# Mutational analysis of a nanobody modelled against a staphylococcal DUF1798 protein

The target is a DUF1798 domain-containing protein from Staphylococcus.

Target sequence: MTERPFQQLLADISEVESRYIAAREGQQYDFNNDIVPFVGQIDAHLTQTEQATQQFIAQRERIETLLKTLSVSCHDARTSKKQFYDQLKTIKHDIMTIMQ

Starting nanobody, numbered sequentially along the chain: EVQLVESGGGLVQPGGSLRLSCAASGRTSSILAMAWFRQAPGQEREFVAGISLADGSTLYADSVRGRFTNSRDNSKNTLYLQMNSLRAEDTAVYYCAAGLPLYSDDLPDSSKYIYWGQGTLVTVSS

The predicted pose of the binder on its target:
């Protein structure tokens, strides 16, 4: 039960990565129709994790900070590949730590 | 959803000062930047000052640099614009905006802002 919101974040991370790969291959995203709704969806999922546990505050704060940024930056081909994947790796580790 | 409410506008003489406030409420975790724009009668809306919520970096329009200071309180829910040495050309409706500028050079791009206040009028006149 408490792990379900974090499982959703893992799915979100997969979508973030897919959008980044597409952006680097030339996909254009519309701000109002593609980016804003996606950012809102990610924010709603992050809010659900706050309701699921009062533990792992440092990891949850880092997940929120990085994923909020990545939900926008994944649509921009200017985003550094190294920085993007380093941040994704960090979030994945934090989520797996919480879900153990 | 984020709601933005501006306050602090009014009538001042040239050379005077005003401080504008923008109170943000609602789900503010979904925004990456806040900014002030202004619109004089018959003119397009123009960028005044912006601040990144990620790192606190700021950018100012050339016309206001050195006279206006953009800042946030430590709670990060209220944006301030301190306006000094006001001139007649500063007369405008001032709008607070919040949105998704990712980099500091995106701050002037009004199309990257999702939420807008209703505006507060600043009149600089003798």
């Amino acid at each position: 039960m408490t792990e379900r919101p974090f499982q959703q974040l893992l799915a979100d991370i997969s979508e973030v990565e897919s959008r980044y790969i597409a952006a680097r291959e030339g996909q254009q995203y519309d701000f109002n129709n593609d980016i804003v709704p996606f950012v809102g969806q990610i924010d709603a999922h992050l809010t659900q994790t706050e309701q699921a546990t009062q533990q792992f505050i440092a990891q949850r704060e880092r997940i929120e900070t990085l994923l909020k940024t990545l939900s926008v930056s994944c649509h921009d081909a200017r985003t550094s590949k190294k920085q993007f994947y380093d941040q994704l790796k960090t979030i994945k580790h934090d989520i797996m730590t919480i879900m153990q | 959803e984020v709601q933005l409410v501006e306050s602090g506008g009014g009538l001042v003489q040239p050379g005077g000062s005003l401080r504008l406030s923008c109170a943000a409420s609602g789900r503010t975790s979904s925004i990456l930047a806040m900014a002030w724009f202004r619109q004089a009668p018959g003119q397009e809306r123009e960028f005044v000052a912006g601040i990144s919520l990620a790192d606190g970096s700021t950018l100012y329009a050339d016309s206001v640099r050195g006279r206006f200071t953009n800042s946030r309180d430590n709670s990060k829910n209220t944006l301030y614009l301190q306006m000094n040495s006001l001139r007649a050309e500063d007369t405008a409706v001032y709008y607070c905006a919040a949105g998704l500028p990712l980099y500091s050079d995106d701050l002037p791009d009004s199309s990257k802002y999702i939420y807008w206040g209703q505006g507060t009028l600043v009149t600089v006149s003798s």

All structures and binding changes described here are computed predictions, not measurements.

## Trial 1: Ser111Gly

The predicted effect of Ser111Gly on binding is essentially null. Ser111, in the binder's CDR3, only grazes the target's Phe31, and glycine does the same.

Elsewhere, the binder's Arg27 and Ser29 gain hydrogen bonds to the target's Thr47 and Glu64, respectively, while its Ser30, Leu32 and Ile114 lose contact with the target's Asp43, Lys68 and Phe31. These shifts may offset one another, and the serine side chain appears to contribute little. The starting design remains the running best.

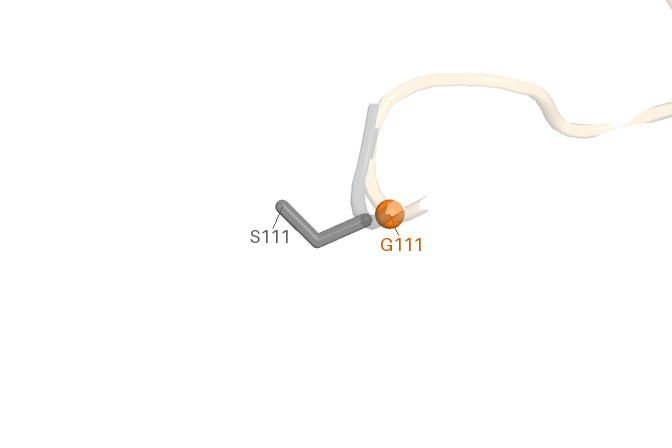
Ser111Gly, with the old side chain in gray and the new in orange; target residues, blue in the close-ups, are too distant to be drawn here. Here and below, any dashes link polar atoms that lie close in one sampled model; the text counts only contacts that most of the models share.

## Trial 2: Leu100Asn and Ser111Thr

With Leu100Asn and Ser111Thr, the predicted interface is far worse than that of the running best. Leu100, in the binder's CDR3, rests against the target's Phe31, Val39 and Val72, a hydrophobic patch formed by helical residues. The variant has no reliable placement on the target, so its new contacts are unknown.

Asparagine is close to leucine in size, but its amide would find no hydrogen-bonding partner among those side chains. This seems a likelier cause than a methyl group added at the peripheral position 111, although the trial does not separate the two. Neither mutation is kept.

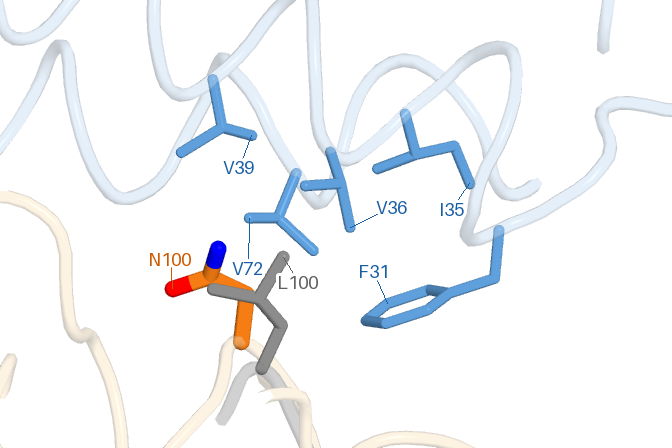
Leu100Asn beside the target's Phe31, Ile35, Val36, Val39 and Val72.

## Trial 3: Ile114Tyr

Benchmarked against the running best, the Ile114Tyr variant ranks far lower for predicted binding. The binder's Ile114, in CDR3, lies against the target's Phe31 and Val36, extending the nonpolar contact made by its Leu100. With tyrosine, the complex cannot be modelled with confidence. A long, rigid ring with a polar tip may fit poorly where a compact branched side chain sits. Isoleucine stays.

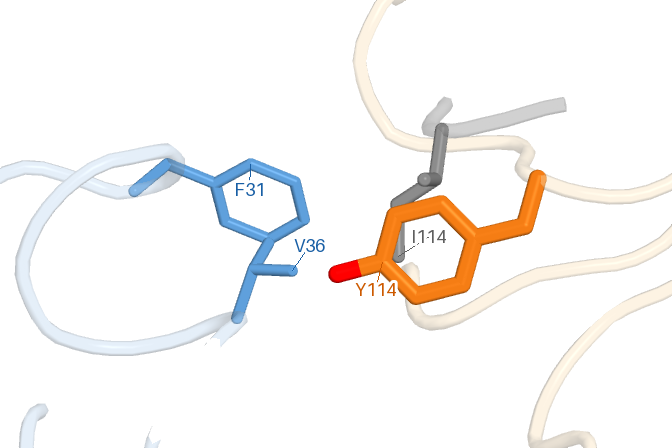
Ile114Tyr with the target's Phe31 and Val36.

## Trial 4: Leu32Ala

Leu32Ala is predicted to reduce affinity sharply. Leu32, in the binder's CDR1, contacts the target's Lys68 and Val72, and leucine suits both the valine and the hydrocarbon stem of the lysine. Alanine is probably too short to cover this surface, and the variant adopts no dependable binding orientation. Because the mutation is made alone, it marks position 32 as important to the modelled complex. Leucine is retained.

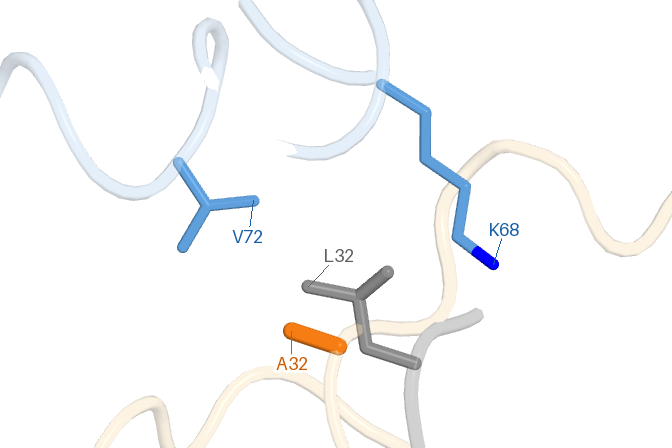
Leu32Ala with the target's Lys68 and Val72.

## Trial 5: Ser30Arg and Leu100Ala

Under Ser30Arg and Leu100Ala, the interface is expected to become much weaker. The binder's Ser30, in CDR1, touches the target's Asp43, and its Leu100 covers the target's Phe31, Val39 and Val72. The variant's contacts cannot be established.

Arginine could in principle pair with the aspartate, but it also brings bulk and positive charge near the target's Lys68. Alanine removes most of the side chain that fills the hydrophobic patch. Either mutation could account for the loss, and both are discarded.

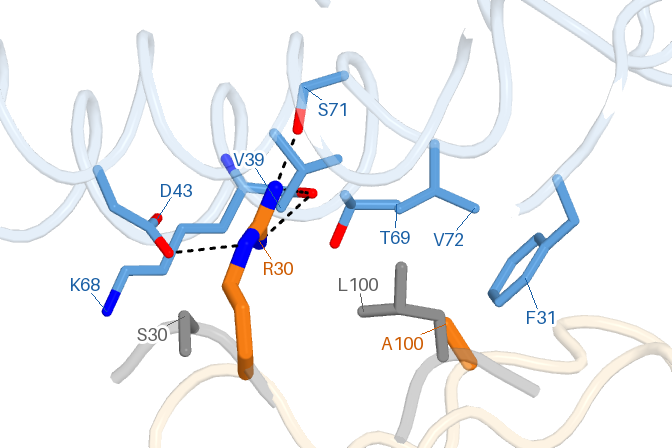
Ser30Arg and Leu100Ala among the target's Phe31, Val39, Asp43, Lys68 and Val72.

## Trial 6: Ile114Gln

With Ile114Gln, the binder underperforms the running best in predicted binding, though by less than with tyrosine. The binder's Ile114 offers pure hydrocarbon to the target's Phe31 and Val36, whereas glutamine offers a flexible chain ending in an amide. Its placement is uncertain, but the result is consistent with a site that prefers compact nonpolar packing. The running best is unchanged.

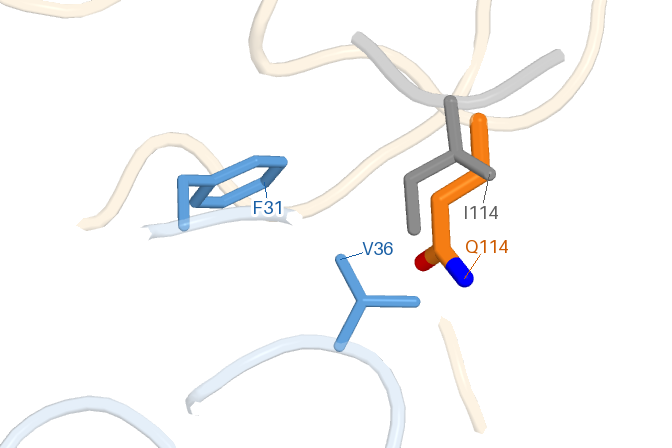
Ile114Gln with the target's Phe31 and Val36.

## Trial 7: Leu32Pro and Leu102Tyr

The predicted effect of Leu32Pro and Leu102Tyr on binding is strongly unfavorable. Both binder leucines meet the target's Val72, with Leu32 also reaching its Lys68 and Leu102, in CDR3, its Ser73. No trustworthy arrangement emerges for the variant.

Proline shortens the side chain at position 32, as alanine does, and restricts the backbone. Tyrosine adds a broad ring at position 102. Losing Leu32 could be sufficient, given trial 4, so the effect of the tyrosine is unresolved. Neither is carried forward.

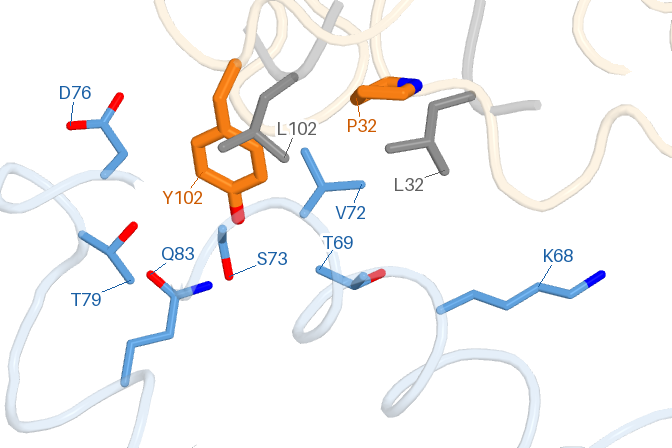
Leu32Pro and Leu102Tyr near the target's Lys68, Thr69, Val72, Ser73 and Asp76.

## Trial 8: Tyr103Phe

For Tyr103Phe, the predicted interface is about equal to that of the running best. The binder's Tyr103, in CDR3, lies against Arg78 in a target loop, and phenylalanine preserves this contact. Either aromatic ring can pack along an arginine, so the hydroxyl appears dispensable.

In CDR1, Ser29 loses its hydrogen bond to the target's Asp43, and Ser30 and Leu32 lose their packing with the target's Asp43 and Lys68, at no evident net cost. Tyrosine is kept.

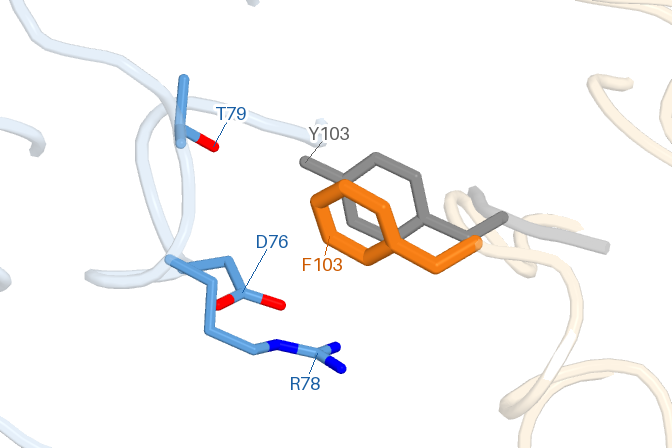
Tyr103Phe beside the target's Asp76, Arg78 and Thr79.

## Trial 9: Leu102Phe

Compared with the running best, the Leu102Phe variant ranks lower for predicted binding. The binder's Leu102 fits against the target's Val72 and Ser73, while the phenylalanine variant has no well-defined position on the target. Since both side chains are hydrophobic, size or shape is the probable difficulty: a flat ring may not follow this helical surface as leucine does. The mutation is dropped.

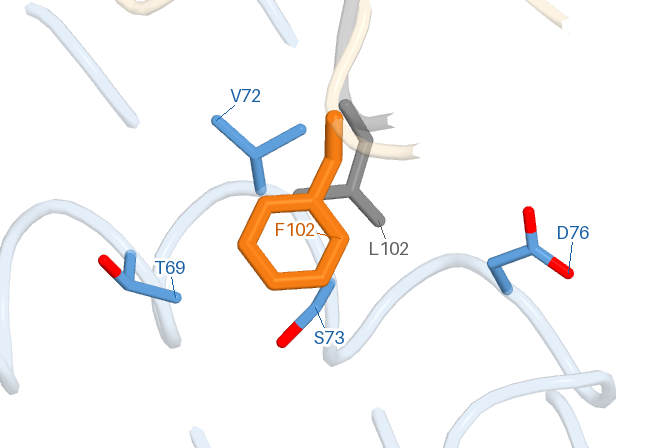
Leu102Phe with the target's Thr69, Val72, Ser73 and Asp76.

## Trial 10: Leu100Tyr and Tyr103His

Leu100Tyr with Tyr103His is predicted to be affinity-reducing. The pair alters the binder's contacts with both the target's hydrophobic patch and its Arg78, and the resulting complex is too uncertain to interpret.

Tyrosine at position 100 may crowd the target's Phe31, Val39 and Val72. Histidine at position 103 is smaller and more polar than either ring accepted so far and may pack less well against arginine. Their effects cannot be separated, and neither is adopted.

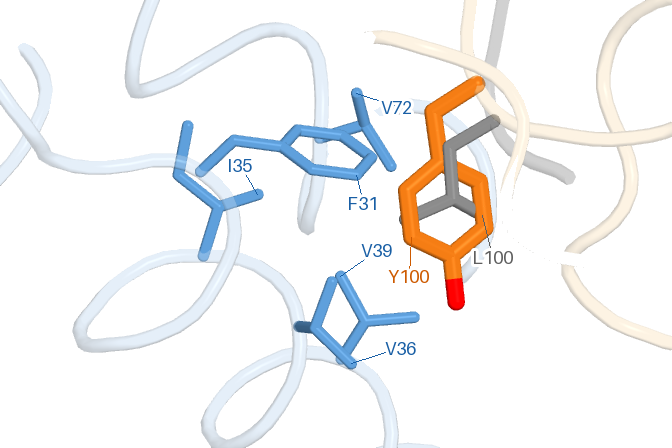
Leu100Tyr beside the target's Phe31, Ile35, Val36, Val39 and Val72.

## Trial 11: Asp106Gly

Under Asp106Gly, the modelled interface becomes weaker. Asp106, in the binder's CDR3, forms a salt bridge with the target's Arg78, the same residue that the binder's Tyr103 lies against. Glycine removes the negative charge and may also loosen the loop. Either effect could explain why the variant no longer settles convincingly on the target. Aspartate stays.

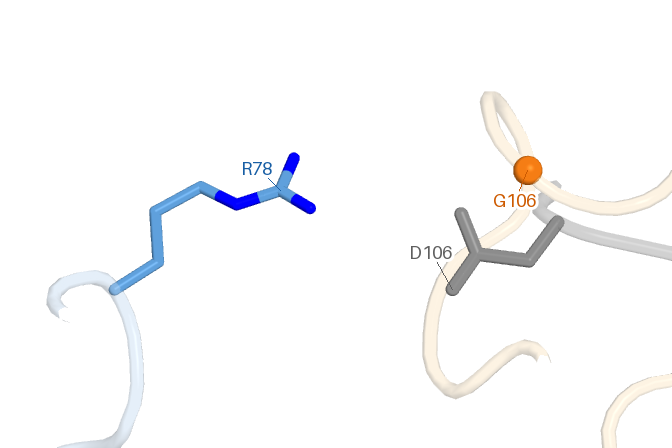
Asp106Gly with the target's Arg78.

## Trial 12: Ser29Arg and Leu100Thr

With Ser29Arg and Leu100Thr, the binder falls far below the running best in predicted binding. Ser29, in the binder's CDR1, makes a hydrogen bond to the target's Asp43 and a backbone hydrogen bond to its Lys68. The variant yields no dependable contacts for comparison.

Arginine is much larger than serine and could disturb that arrangement, while threonine is shorter and more polar than the leucine covering the hydrophobic patch. Every variant lacking Leu100 so far fares poorly, but each carries a second mutation. This pair is also discarded.

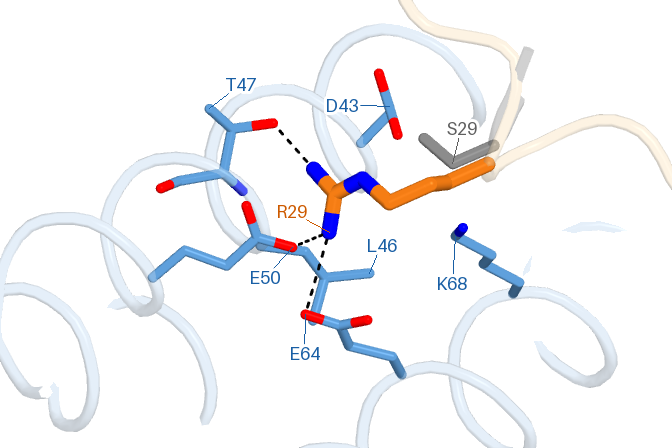
Ser29Arg among the target's Asp43, Leu46, Thr47, Glu50, Glu64 and Lys68.

## Trial 13: Ser30Ile

The predicted effect of Ser30Ile on binding is favorable. The binder's Ser30 touches the target's Asp43, whereas isoleucine packs against the target's Val39. That valine belongs to the patch contacted by the binder's Leu100, so the larger nonpolar side chain plausibly extends the hydrophobic interface into CDR1. Ser30Ile is carried forward, and this variant becomes the running best.

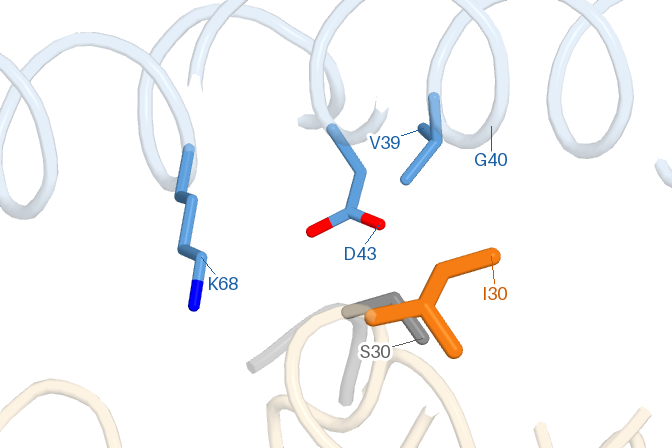
Ser30Ile with the target's Val39, Gly40, Asp43 and Lys68.

## Trial 14: Leu100Arg

For Leu100Arg, the predicted interface is far worse than that of the running best. In the Ser30Ile design, the binder's Leu100 contacts the target's Phe31 and Val39. Arginine would place a long, charged side chain against these nonpolar residues, and the variant cannot be positioned reliably.

This trial isolates position 100. Together with the paired substitutions to asparagine, alanine, tyrosine and threonine, it suggests a need for a nonpolar side chain of about leucine's size and shape. Leucine is retained.

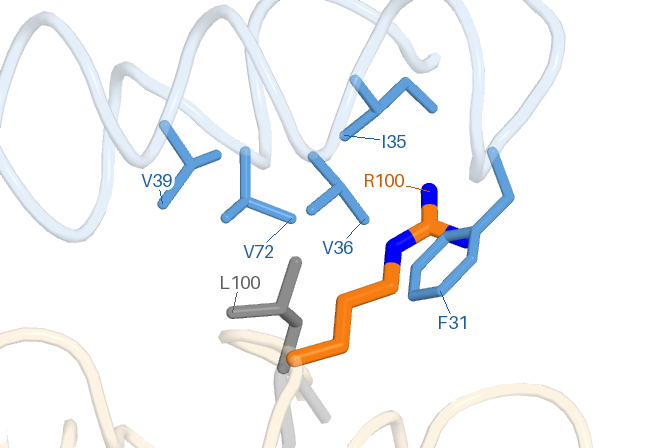
Leu100Arg, laid onto the earlier design's pose, with the target's Phe31, Ile35, Val36, Val39 and Val72.

## Trial 15: Ile114Val

Benchmarked against the running best, the Ile114Val variant ranks lower for predicted binding. The binder's Ile114 reaches the target's Phe31 and Val36, but valine, one carbon shorter, keeps only the Phe31 contact. A new contact between the binder's Ile30 and the target's Asp43 does not make up the difference. With the tyrosine and glutamine results, this implies that position 114 depends on reach and shape as well as hydrophobicity. Isoleucine stays.

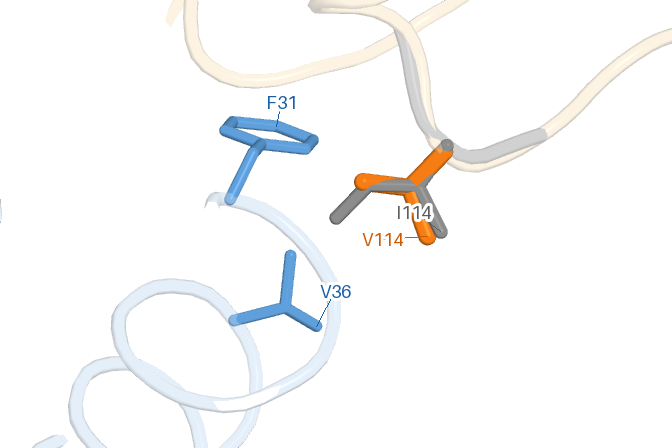
Ile114Val with the target's Phe31 and Val36.

## Trial 16: Ala54Arg and Asp105Ala

Ala54Arg with Asp105Ala is predicted to be affinity-enhancing. Neither binder position, 54 in CDR2 or 105 in CDR3, makes a consistent target contact beforehand. Afterward, Arg54 brushes the target's Thr69 and Ala105 still has no steady partner. The binder's Arg27 also gains packing against the target's Asp43.

These small changes do not clearly explain the gain. Both mutations make the binder more positive, which may matter, but neither can be credited alone. Both join Ser30Ile in the running best.

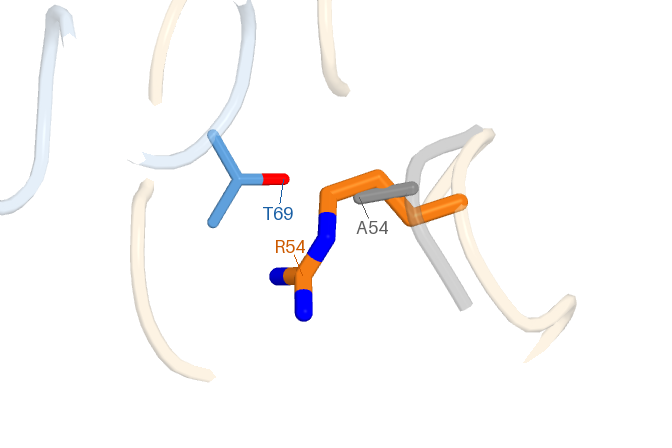
Ala54Arg with the target's Thr69.

## Trial 17: Ser29Pro

Under Ser29Pro, the interface is expected to become stronger. The binder's Ser29 hydrogen-bonds to the target's Asp43 and Lys68, whereas proline makes only marginal contact with Asp43. The binder's Arg27 also loses its packing with that aspartate and a hydrogen bond to the backbone of the target's Gly40.

In exchange, the binder's Ile30 gains a backbone hydrogen bond to the target's Asp43 and packing against its Lys68, and the binder's Lys112 gains contact with the target's Phe31. Proline may hold CDR1 in a shape that seats Ile30 more effectively. The mutation is kept.

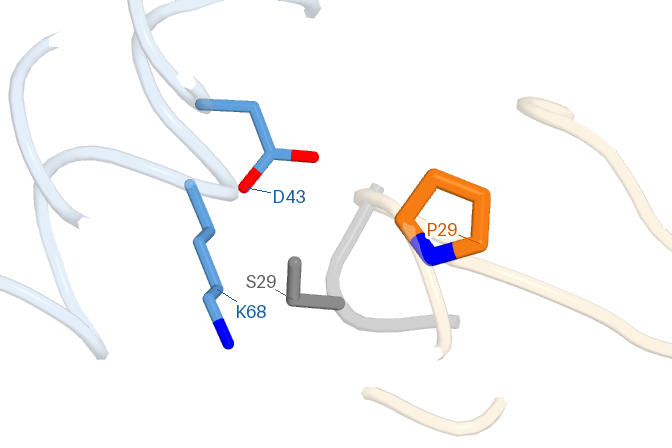
Ser29Pro with the target's Asp43 and Lys68.

## Final design

The best design overall carries Ser29Pro, Ser30Ile, Ala54Arg and Asp105Ala. Its predicted binding is far better than that of the starting nanobody, and its interface is modelled with confidence.

Final sequence: EVQLVESGGGLVQPGGSLRLSCAASGRTPIILAMAWFRQAPGQEREFVAGISLRDGSTLYADSVRGRFTNSRDNSKNTLYLQMNSLRAEDTAVYYCAAGLPLYSADLPDSSKYIYWGQGTLVTVSS

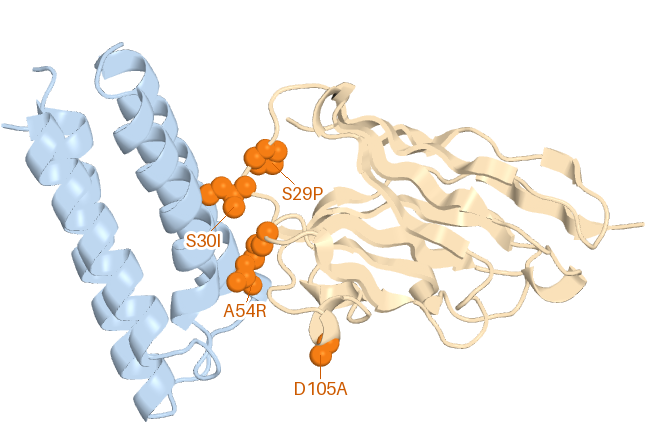
The whole final complex, with the target in pale blue, the binder in pale orange and side chains that differ from the start as orange spheres.

## What the target wants from a binder

The predictions favor closely fitted aliphatic side chains over the target's helical surface. In the final binder, Leu100 covers the target's Phe31, Val39 and Val72, and Ile114 spans its Phe31 and Val36. The binder's Leu32 and Leu102 both meet the target's Val72, with Leu102 also reaching its Ser73 and Asp76. Isoleucine at binder position 30 packs against the target's Val39, Ile42, Asp43 and Lys68, apparently helped by proline at 29.

At the target's Arg78, the predictions favor an aspartate at binder position 106 and accept tyrosine or phenylalanine at 103. At the margins, the binder's Arg27 hydrogen-bonds to the target's Thr47, Lys112 contacts its Phe31, and Arg54 contacts its Thr69, although the benefit of Arg54 is established only together with Ala105. Binder position 111 tolerates glycine.

The predictions disfavor shortening the binder's Leu32 or Ile114, placing aromatic rings at 102 or 114, introducing a charge at 100 or an amide at 114, and giving up the salt bridge made by Asp106.